# An antibody Fv against a clostridial DUF1659 protein

The target is a DUF1659 domain-containing protein from Clostridium oceanicum. Its site combines a largely hydrophobic helical face, strands rich in arginine and lysine, and neighboring loops.

Target sequence: MAVAAHKNDSDIVLTLAAGLDKDGKEILRRKTISKINVNANDEDLFTIATEIEKVLMYEVREINRVDKSALIQEG

Starting heavy and light chains: VH: QVQLQQPGAELVMPGASVKLSCKASGYTFTSILLHWVKQRPGEGLEWIGEIIPRLGLTNDNQKFKGKATLTVDKSSSTAYMQLSSLTSEDSAVYYCARGDPSLPSLGIMAYWGQGTSVTVSS VL: DIQMTQSPSSLSASLGGKVTITCKASQDIGIFLAWYQHKPGKGPRLLIHYADTLAPGIPSRFSGSGSGRDYSFSISNLEPVDIATYYCLQDQDDDTFGAGTKLELK

Predicted complex (target, then binder):
Amino acid sequence: MAVAAHKNDSDIVLTLAAGLDKDGKEILRRKTISKINVNANDEDLFTIATEIEKVLMYEVREINRVDKSALIQEG
Amino acid sequence: QVQLQQPGAELVMPGASVKLSCKASGYTFTSILLHWVKQRPGEGLEWIGEIIPRLGLTNDNQKFKGKATLTVDKSSSTAYMQLSSLTSEDSAVYYCARGDPSLPSLGIMAYWGQGTSVTVSS
Amino acid sequence: DIQMTQSPSSLSASLGGKVTITCKASQDIGIFLAWYQHKPGKGPRLLIHYADTLAPGIPSRFSGSGSGRDYSFSISNLEPVDIATYYCLQDQDDDTFGAGTKLELK
């Protein structure tokens, strides 16, 4: 009995530096880019994140790929 | 001066599609996020999604997946939203709105179009 | 997703008075909360961003406060031009409006 993961959704989630608060602590926020190609490789996604950084003029602290998969019994 | 020009009204048939335009002027179109917002008669504001015009990348409200498609034409500084498979629930005013790059918040819609009133005939 | 619970849904108030509207977020959104004014036939108007910072050109009789999950917005010295519907908006991740508060005169 085999179970396979079917990847059906992929997002890029950026953690962005949005300045300092009144106490000098760094303010972070998220930026999600939805509906990316589920078959895109990680290097291409990293490159896309770098281009987003240039356009948004925020410094990126973290780049995450978030995939969702259905678990399906193959028979 | 920043302007977002939208057509005033669209009358469309159920089941059809419509492509709403938002023509930007007074700023560099490709450098700032552009948002779309829906308001049905008597209801509140609802965010549909946003687009990064330089890259054509979007972040869409999941509620509108399959309903709204956001695009841009960089050469004409115009953003588009296509609404498909129209029903009476799509009758609403649709706004485009621009962020403010001087603010560290990406979702602040500081400049708004006047809205397009879409009526889906019964 | 982040949900915003805005209260009350409507208010009646007298000219020269003060009203307060609240929004509660379903999770911590820090300072990423804005307040908008919306009048029929016009696009919404940004009043406050970063929870407490007045947008350019907005009179100081408008104010906001809060952090984390709980936010308040107030209008002092109410004027006839303040009759509108008011919305909070979170923009920590995606954008979510509150349901709105209609302000009417007594």

Numbering runs sequentially along each chain. All structures and outcomes here are computed, not measured, with each effect judged by comparing predicted interfaces. Every mutant is made from, and compared with, the parent, meaning the best design so far.

## Light CDR1 and heavy CDR2

What does light F32->M do in CDR1? The modelled interaction is essentially unchanged, and the parent stays. The phenylalanine lies against target A18, I27 and R29, while methionine keeps only R29. The ring's extra contacts apparently count for little here.

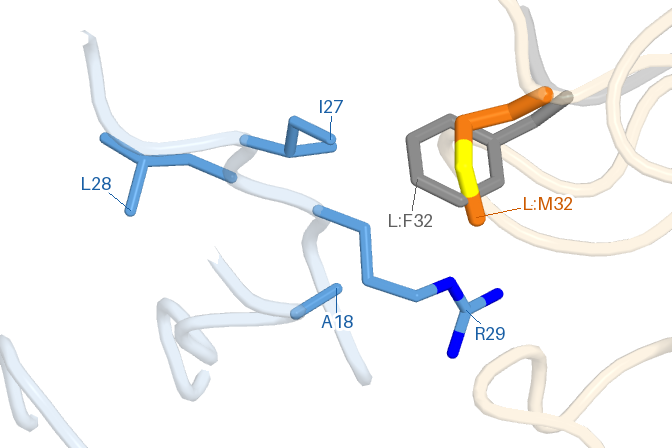
Light F32->M near target A18, I27, L28 and R29, with the old side chain gray, the new one orange and target residues blue. Each close-up shows one of several predicted models, with close polar atoms joined by dashes; the text follows the consensus of the predictions, so the two can differ.

How does heavy L55->P fare in CDR2? It is a predicted loss. Leucine covers E51, I52 and V55 on the target helix, and with proline the complex cannot be placed reliably. Proline's shorter reach and constrained backbone may both contribute.

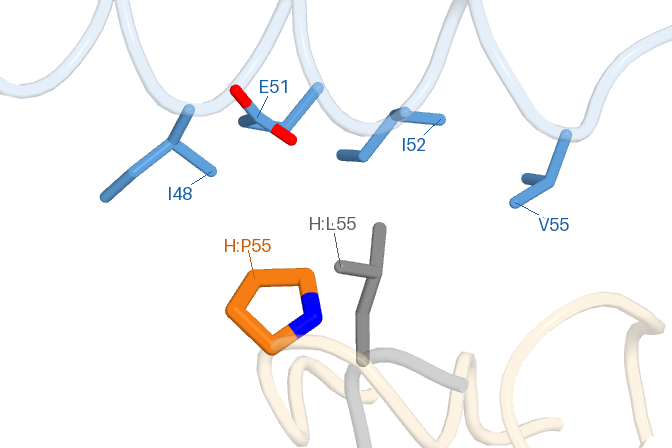
Heavy L55->P near target I48, E51, I52 and V55.

What about heavy T58->Y, further along that loop? No real change in affinity is expected, and the threonine stays. Its backbone hydrogen bond to the backbone of target S34 disappears, and tyrosine only grazes S34 and K35. Some packing is lost nearby, but heavy R54 gains a salt bridge to target E51 and heavy N59 a hydrogen bond to the S34 backbone, which may compensate.

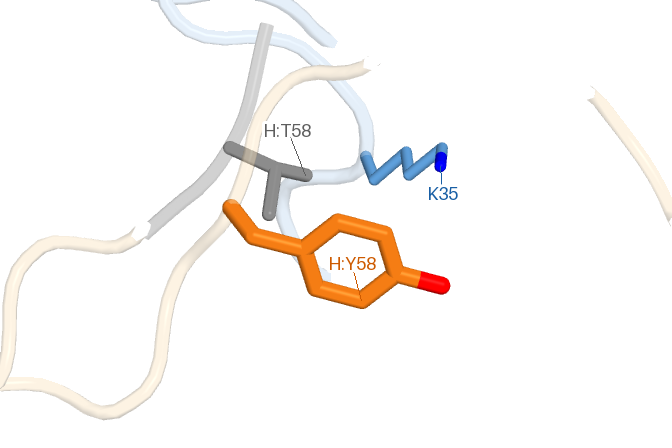
Heavy T58->Y near target K35.

What happens with heavy L57->F, next door? The modelled interaction gets weaker. Leucine nestles against target I33 and I52, bridging strand and helix, whereas the mutant has no dependable binding arrangement. A rigid ring may be the wrong shape for that space.

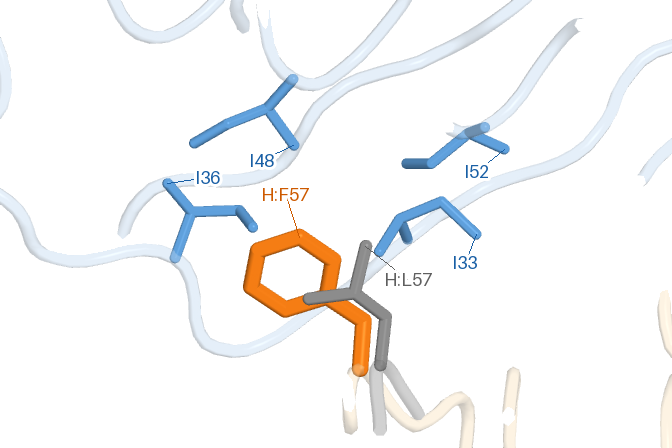
Heavy L57->F near target I33, I36, I48 and I52.

## The CDR3 loops and their neighbors

What comes of light Q92->F in CDR3? It is expected to enhance affinity, and this mutant becomes the parent. Both side chains lie against target R29, though glutamine's backbone hydrogen bond with target R30 is not seen in this model. Heavy D60 also settles against target S34. An aromatic face may suit arginine's long, flat-tipped side chain better than an amide does.

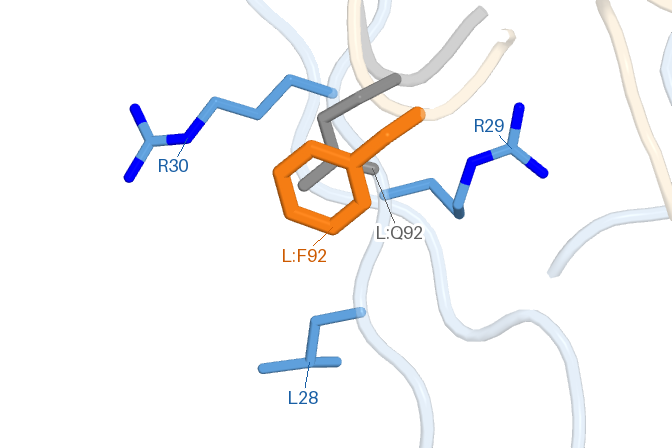
Light Q92->F near target L28, R29 and R30.

And light F32->Y, which adds a hydroxyl in CDR1? This is expected to reduce affinity. Tyrosine keeps the contacts with target I27 and R29, adds A18, and hydrogen-bonds to the A18 backbone. Across the interface, however, heavy D60 loses its hydrogen bond and packing with target S34. A new local bond may come at the price of a poorer overall fit.

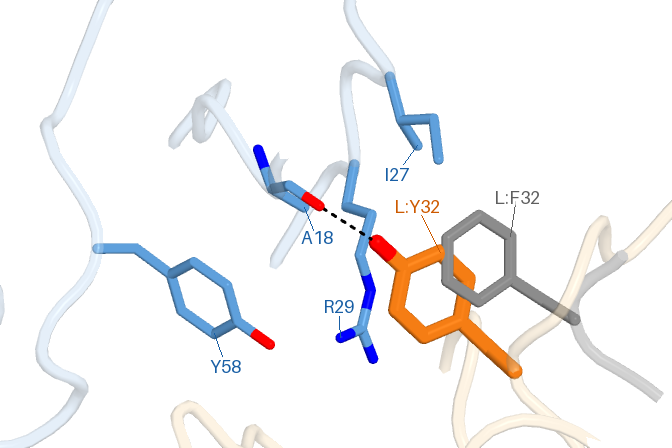
Light F32->Y near target A18, I27, R29 and Y58.

Does heavy P101->L, in CDR3, make a difference? The prediction hardly moves, so the parent stands. Proline has no lasting contact with the target, and leucine merely brushes target M57. This position seems too peripheral for a larger hydrophobic group to matter.

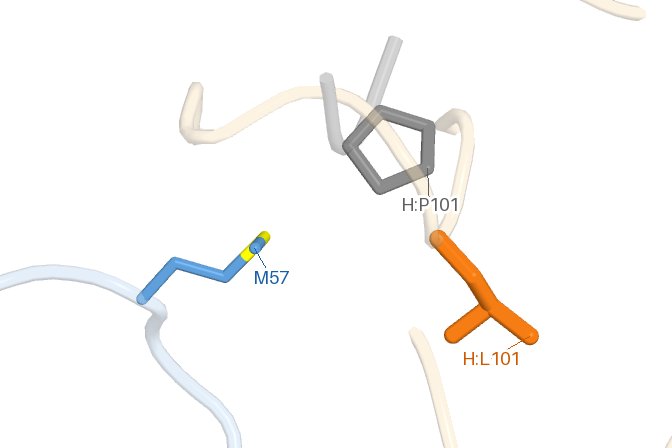
Heavy P101->L near target M57.

What follows from heavy S105->N in the same loop? The modelled interaction gets stronger, and the change is carried forward. Serine's backbone hydrogen bond to target Y58 gives way to an asparagine hydrogen bond with target R29. Neighboring heavy residues lose contacts with target K31, L56 and Y58, while light CDR1 gains packing against target A18, I27 and L28. The benefit may lie in this broader reseating as much as in the new bond.

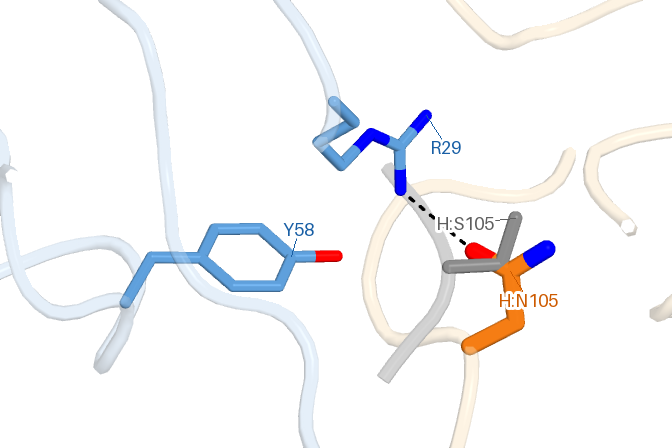
Heavy S105->N near target R29 and Y58.

## Heavy CDR2 between helix and strand

How does a negative charge, heavy T58->D, fare? The result is a predicted loss. The backbone bond with target S34 goes, and aspartate finds no stable partner. Heavy N59 also parts from target T32, and heavy D60 from S34. Unlike tyrosine, aspartate brings no new contacts to offset the disruption.

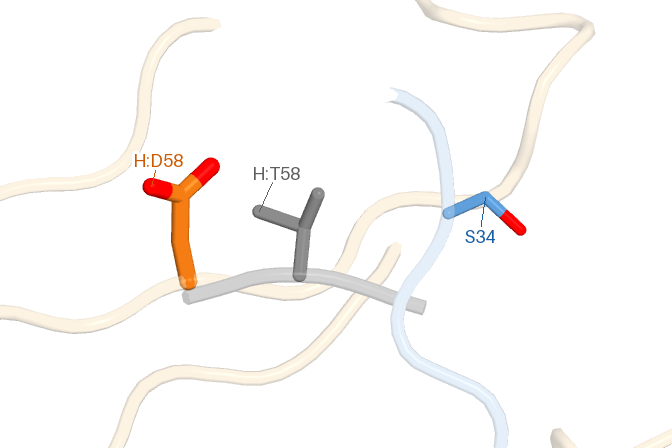
Heavy T58->D near target S34.

And a positive charge, heavy L55->K? The modelled interaction gets much weaker, with no trustworthy placement of the complex. Although target E51 might seem an inviting partner, leucine also covers target I52 and V55. Charge is probably a poor substitute for that hydrophobic cover.

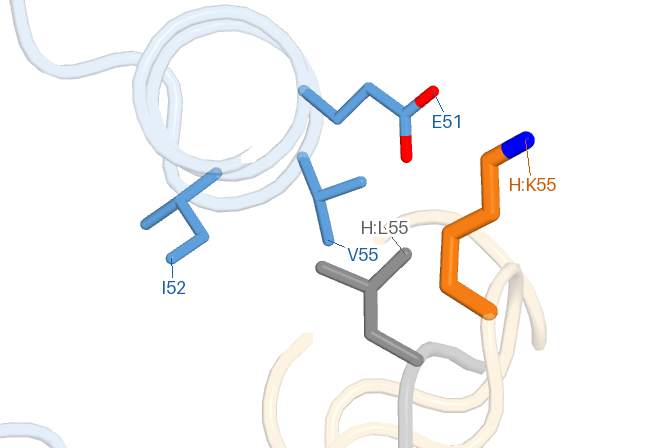
Heavy L55->K near target E51, I52 and V55.

What about swapping isomers, heavy L57->I? Affinity is expected to fall. Isoleucine keeps target I52 but loses I33, and heavy T58 and D60 both lose their hydrogen bonds to target S34. Together with the phenylalanine mutant, this suggests that leucine's particular shape matters, and hydrophobicity alone is not enough.

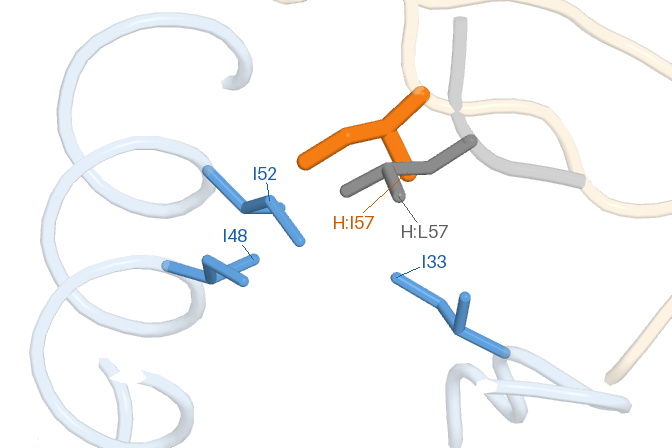
Heavy L57->I near target I33, I48 and I52.

Where does heavy L55->H leave the design? It is a large predicted loss. The model offers no reliable arrangement to replace leucine's contacts with target E51, I52 and V55. Like proline and lysine, the polar ring presumably cannot reproduce leucine's fit on the helix.

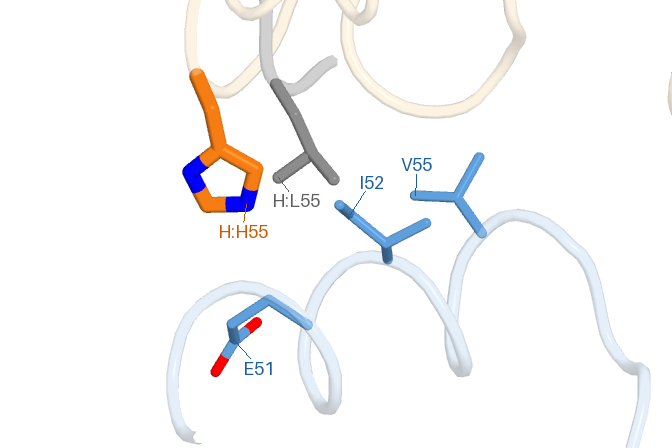
Heavy L55->H near target E51, I52 and V55.

## Around the target's basic strand

What if heavy E50->Q in CDR2 is combined with light F92->D and D93->E in CDR3? Together they are expected to reduce affinity sharply. Heavy position 50 loses its salt bridge to target K31. In the parent, light F92 lies along target R29 and R30 and has regained the backbone bond to R30, but aspartate scarcely reaches either. Light E93 forms a salt bridge with R30 while giving up the hydrogen bond to target T32. No single change can be blamed, but adding acid near arginines is evidently no guarantee.

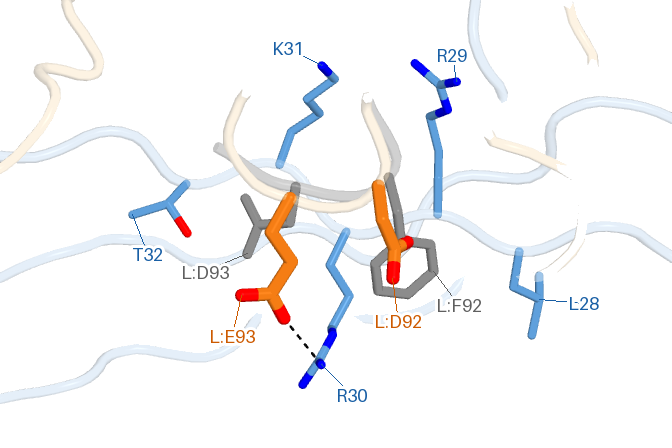
Light F92->D and D93->E near target L28, R29, R30, K31 and T32.

What does trimming the side chain with heavy T58->A do? The modelled interaction gets weaker. Alanine only skims target I33 and S34, the backbone bond is lost, and heavy D60 no longer rests against S34. All three replacements lose that backbone bond, so threonine may hold the loop in position, with only tyrosine finding compensation.

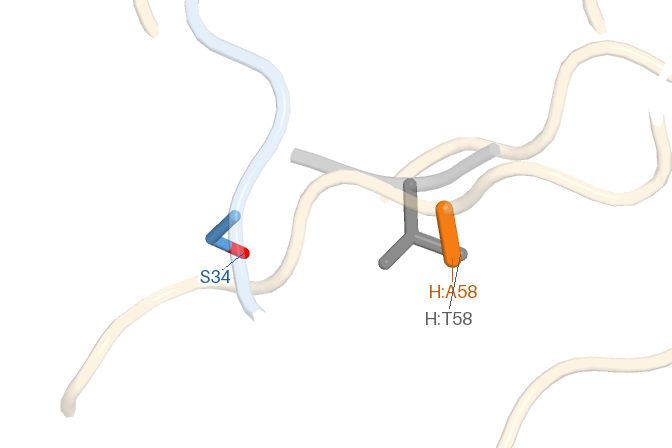
Heavy T58->A near target S34.

How about light Y50->I, in CDR2? The predicted loss is large. Tyrosine makes only a glancing contact with target A18, and isoleucine has no persistent one. Elsewhere, light F92 loses packing with target R30, and heavy D60 with target S34. These modest shifts do not explain the size of the effect.

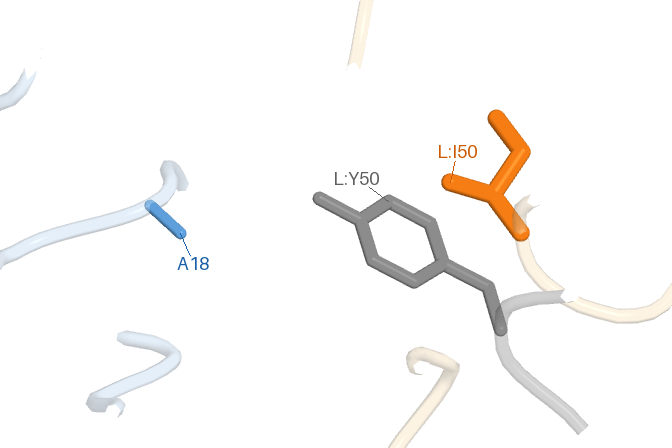
Light Y50->I near target A18.

What happens when heavy G107->D adds a side chain in CDR3? It gives a predicted gain and a new parent. Glycine hardly meets target Y58, whereas aspartate rests against it, hydrogen-bonds to it, and forms salt bridges with both target R29 and K31. Heavy I52 also reaches target L56. The carboxylate seems well placed to serve two positive charges without displacing a useful side chain.

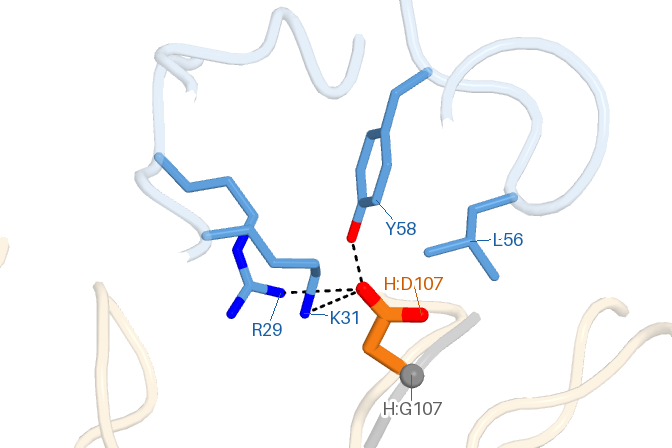
Heavy G107->D near target R29, K31, L56 and Y58.

## Across both chains

How do heavy L55->V, heavy N105->F and light Y50->V fare together? The combination is expected to reduce affinity. Heavy V55 only brushes target E51, and heavy I52 and L57 lose helix contacts too. Light V50 lacks even tyrosine's faint contact with target A18. Heavy F105 does lie against target A18 and Y58, where the parent's asparagine now only grazes R29. Thinner cover of the helix is a plausible cause, though the changes cannot be separated.

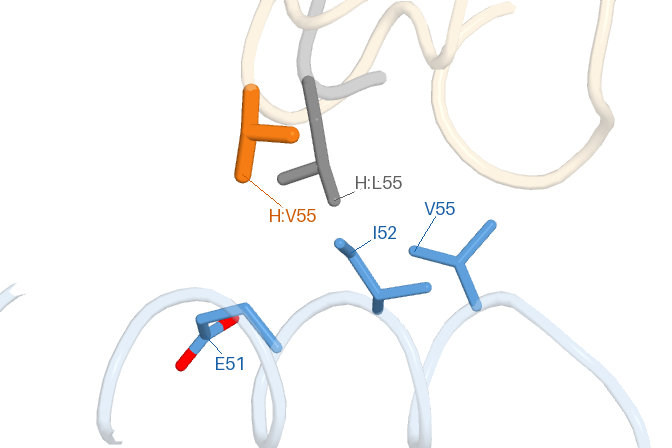
Heavy L55->V near target E51, I52 and V55.

And heavy L33->I in CDR1, heavy R54->K in CDR2 and light F32->L together? The modelled interaction gets stronger, and all three are kept. Heavy I33 retains target L56 and adds K31, while heavy K54 rests on target V55 as arginine did. Light L32 holds target I27 and R29 but releases L28. Nearby, light Y50 now lies against I27 and hydrogen-bonds to the target A18 backbone. A smaller neighbor may give it room, but the credit belongs to the whole set.

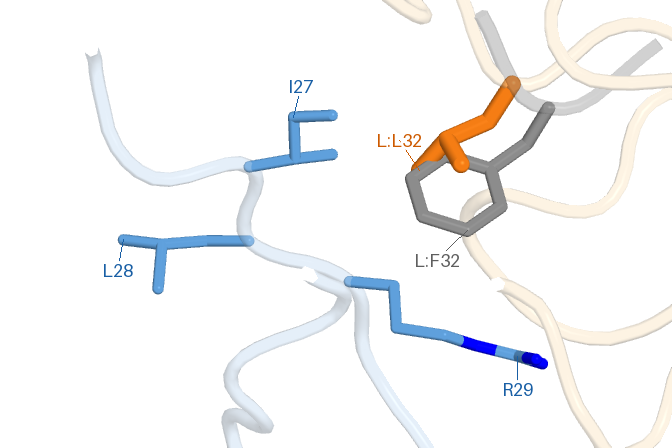
Light F32->L near target I27, L28 and R29.

## What the target asks of a binder

That mutant is the best design overall, carrying heavy L33->I, R54->K, S105->N and G107->D with light F32->L and Q92->F. Its predicted interaction is much stronger than that of the starting design, although confidence in the modelled interface is moderate.

Final heavy and light chains: VH: QVQLQQPGAELVMPGASVKLSCKASGYTFTSIILHWVKQRPGEGLEWIGEIIPKLGLTNDNQKFKGKATLTVDKSSSTAYMQLSSLTSEDSAVYYCARGDPSLPNLDIMAYWGQGTSVTVSS VL: DIQMTQSPSSLSASLGGKVTITCKASQDIGILLAWYQHKPGKGPRLLIHYADTLAPGIPSRFSGSGSGRDYSFSISNLEPVDIATYYCLQDFDDDTFGAGTKLELK

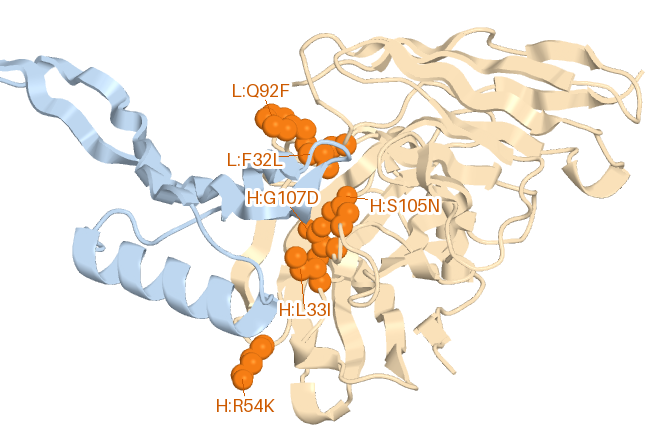
The whole final complex, with the target pale blue, the binder pale orange and side chains that differ from the start as orange spheres.

The predictions favor aliphatic cover for target I33, I52, V55 and L56, supplied by heavy I33, I52, L55 and L57. Leucine is preferred at heavy 55 and 57, where changes of shape or polarity fare poorly. Heavy T58 and D60 fasten the target S34 and K35 loop, and aspartate or alanine at heavy 58 is best avoided.

At target R29, R30 and K31, the predictions favor well-placed acids, notably heavy D107 alongside heavy E50 and light D91 and D93, combined with an aromatic ring at light 92. Asparagine is preferred to serine at heavy 105. Light 32 accepts several nonpolar side chains but disfavors tyrosine, whereas light 50 should keep its tyrosine. Above all, the models argue against gaining one hydrogen bond or salt bridge at the expense of the fit elsewhere.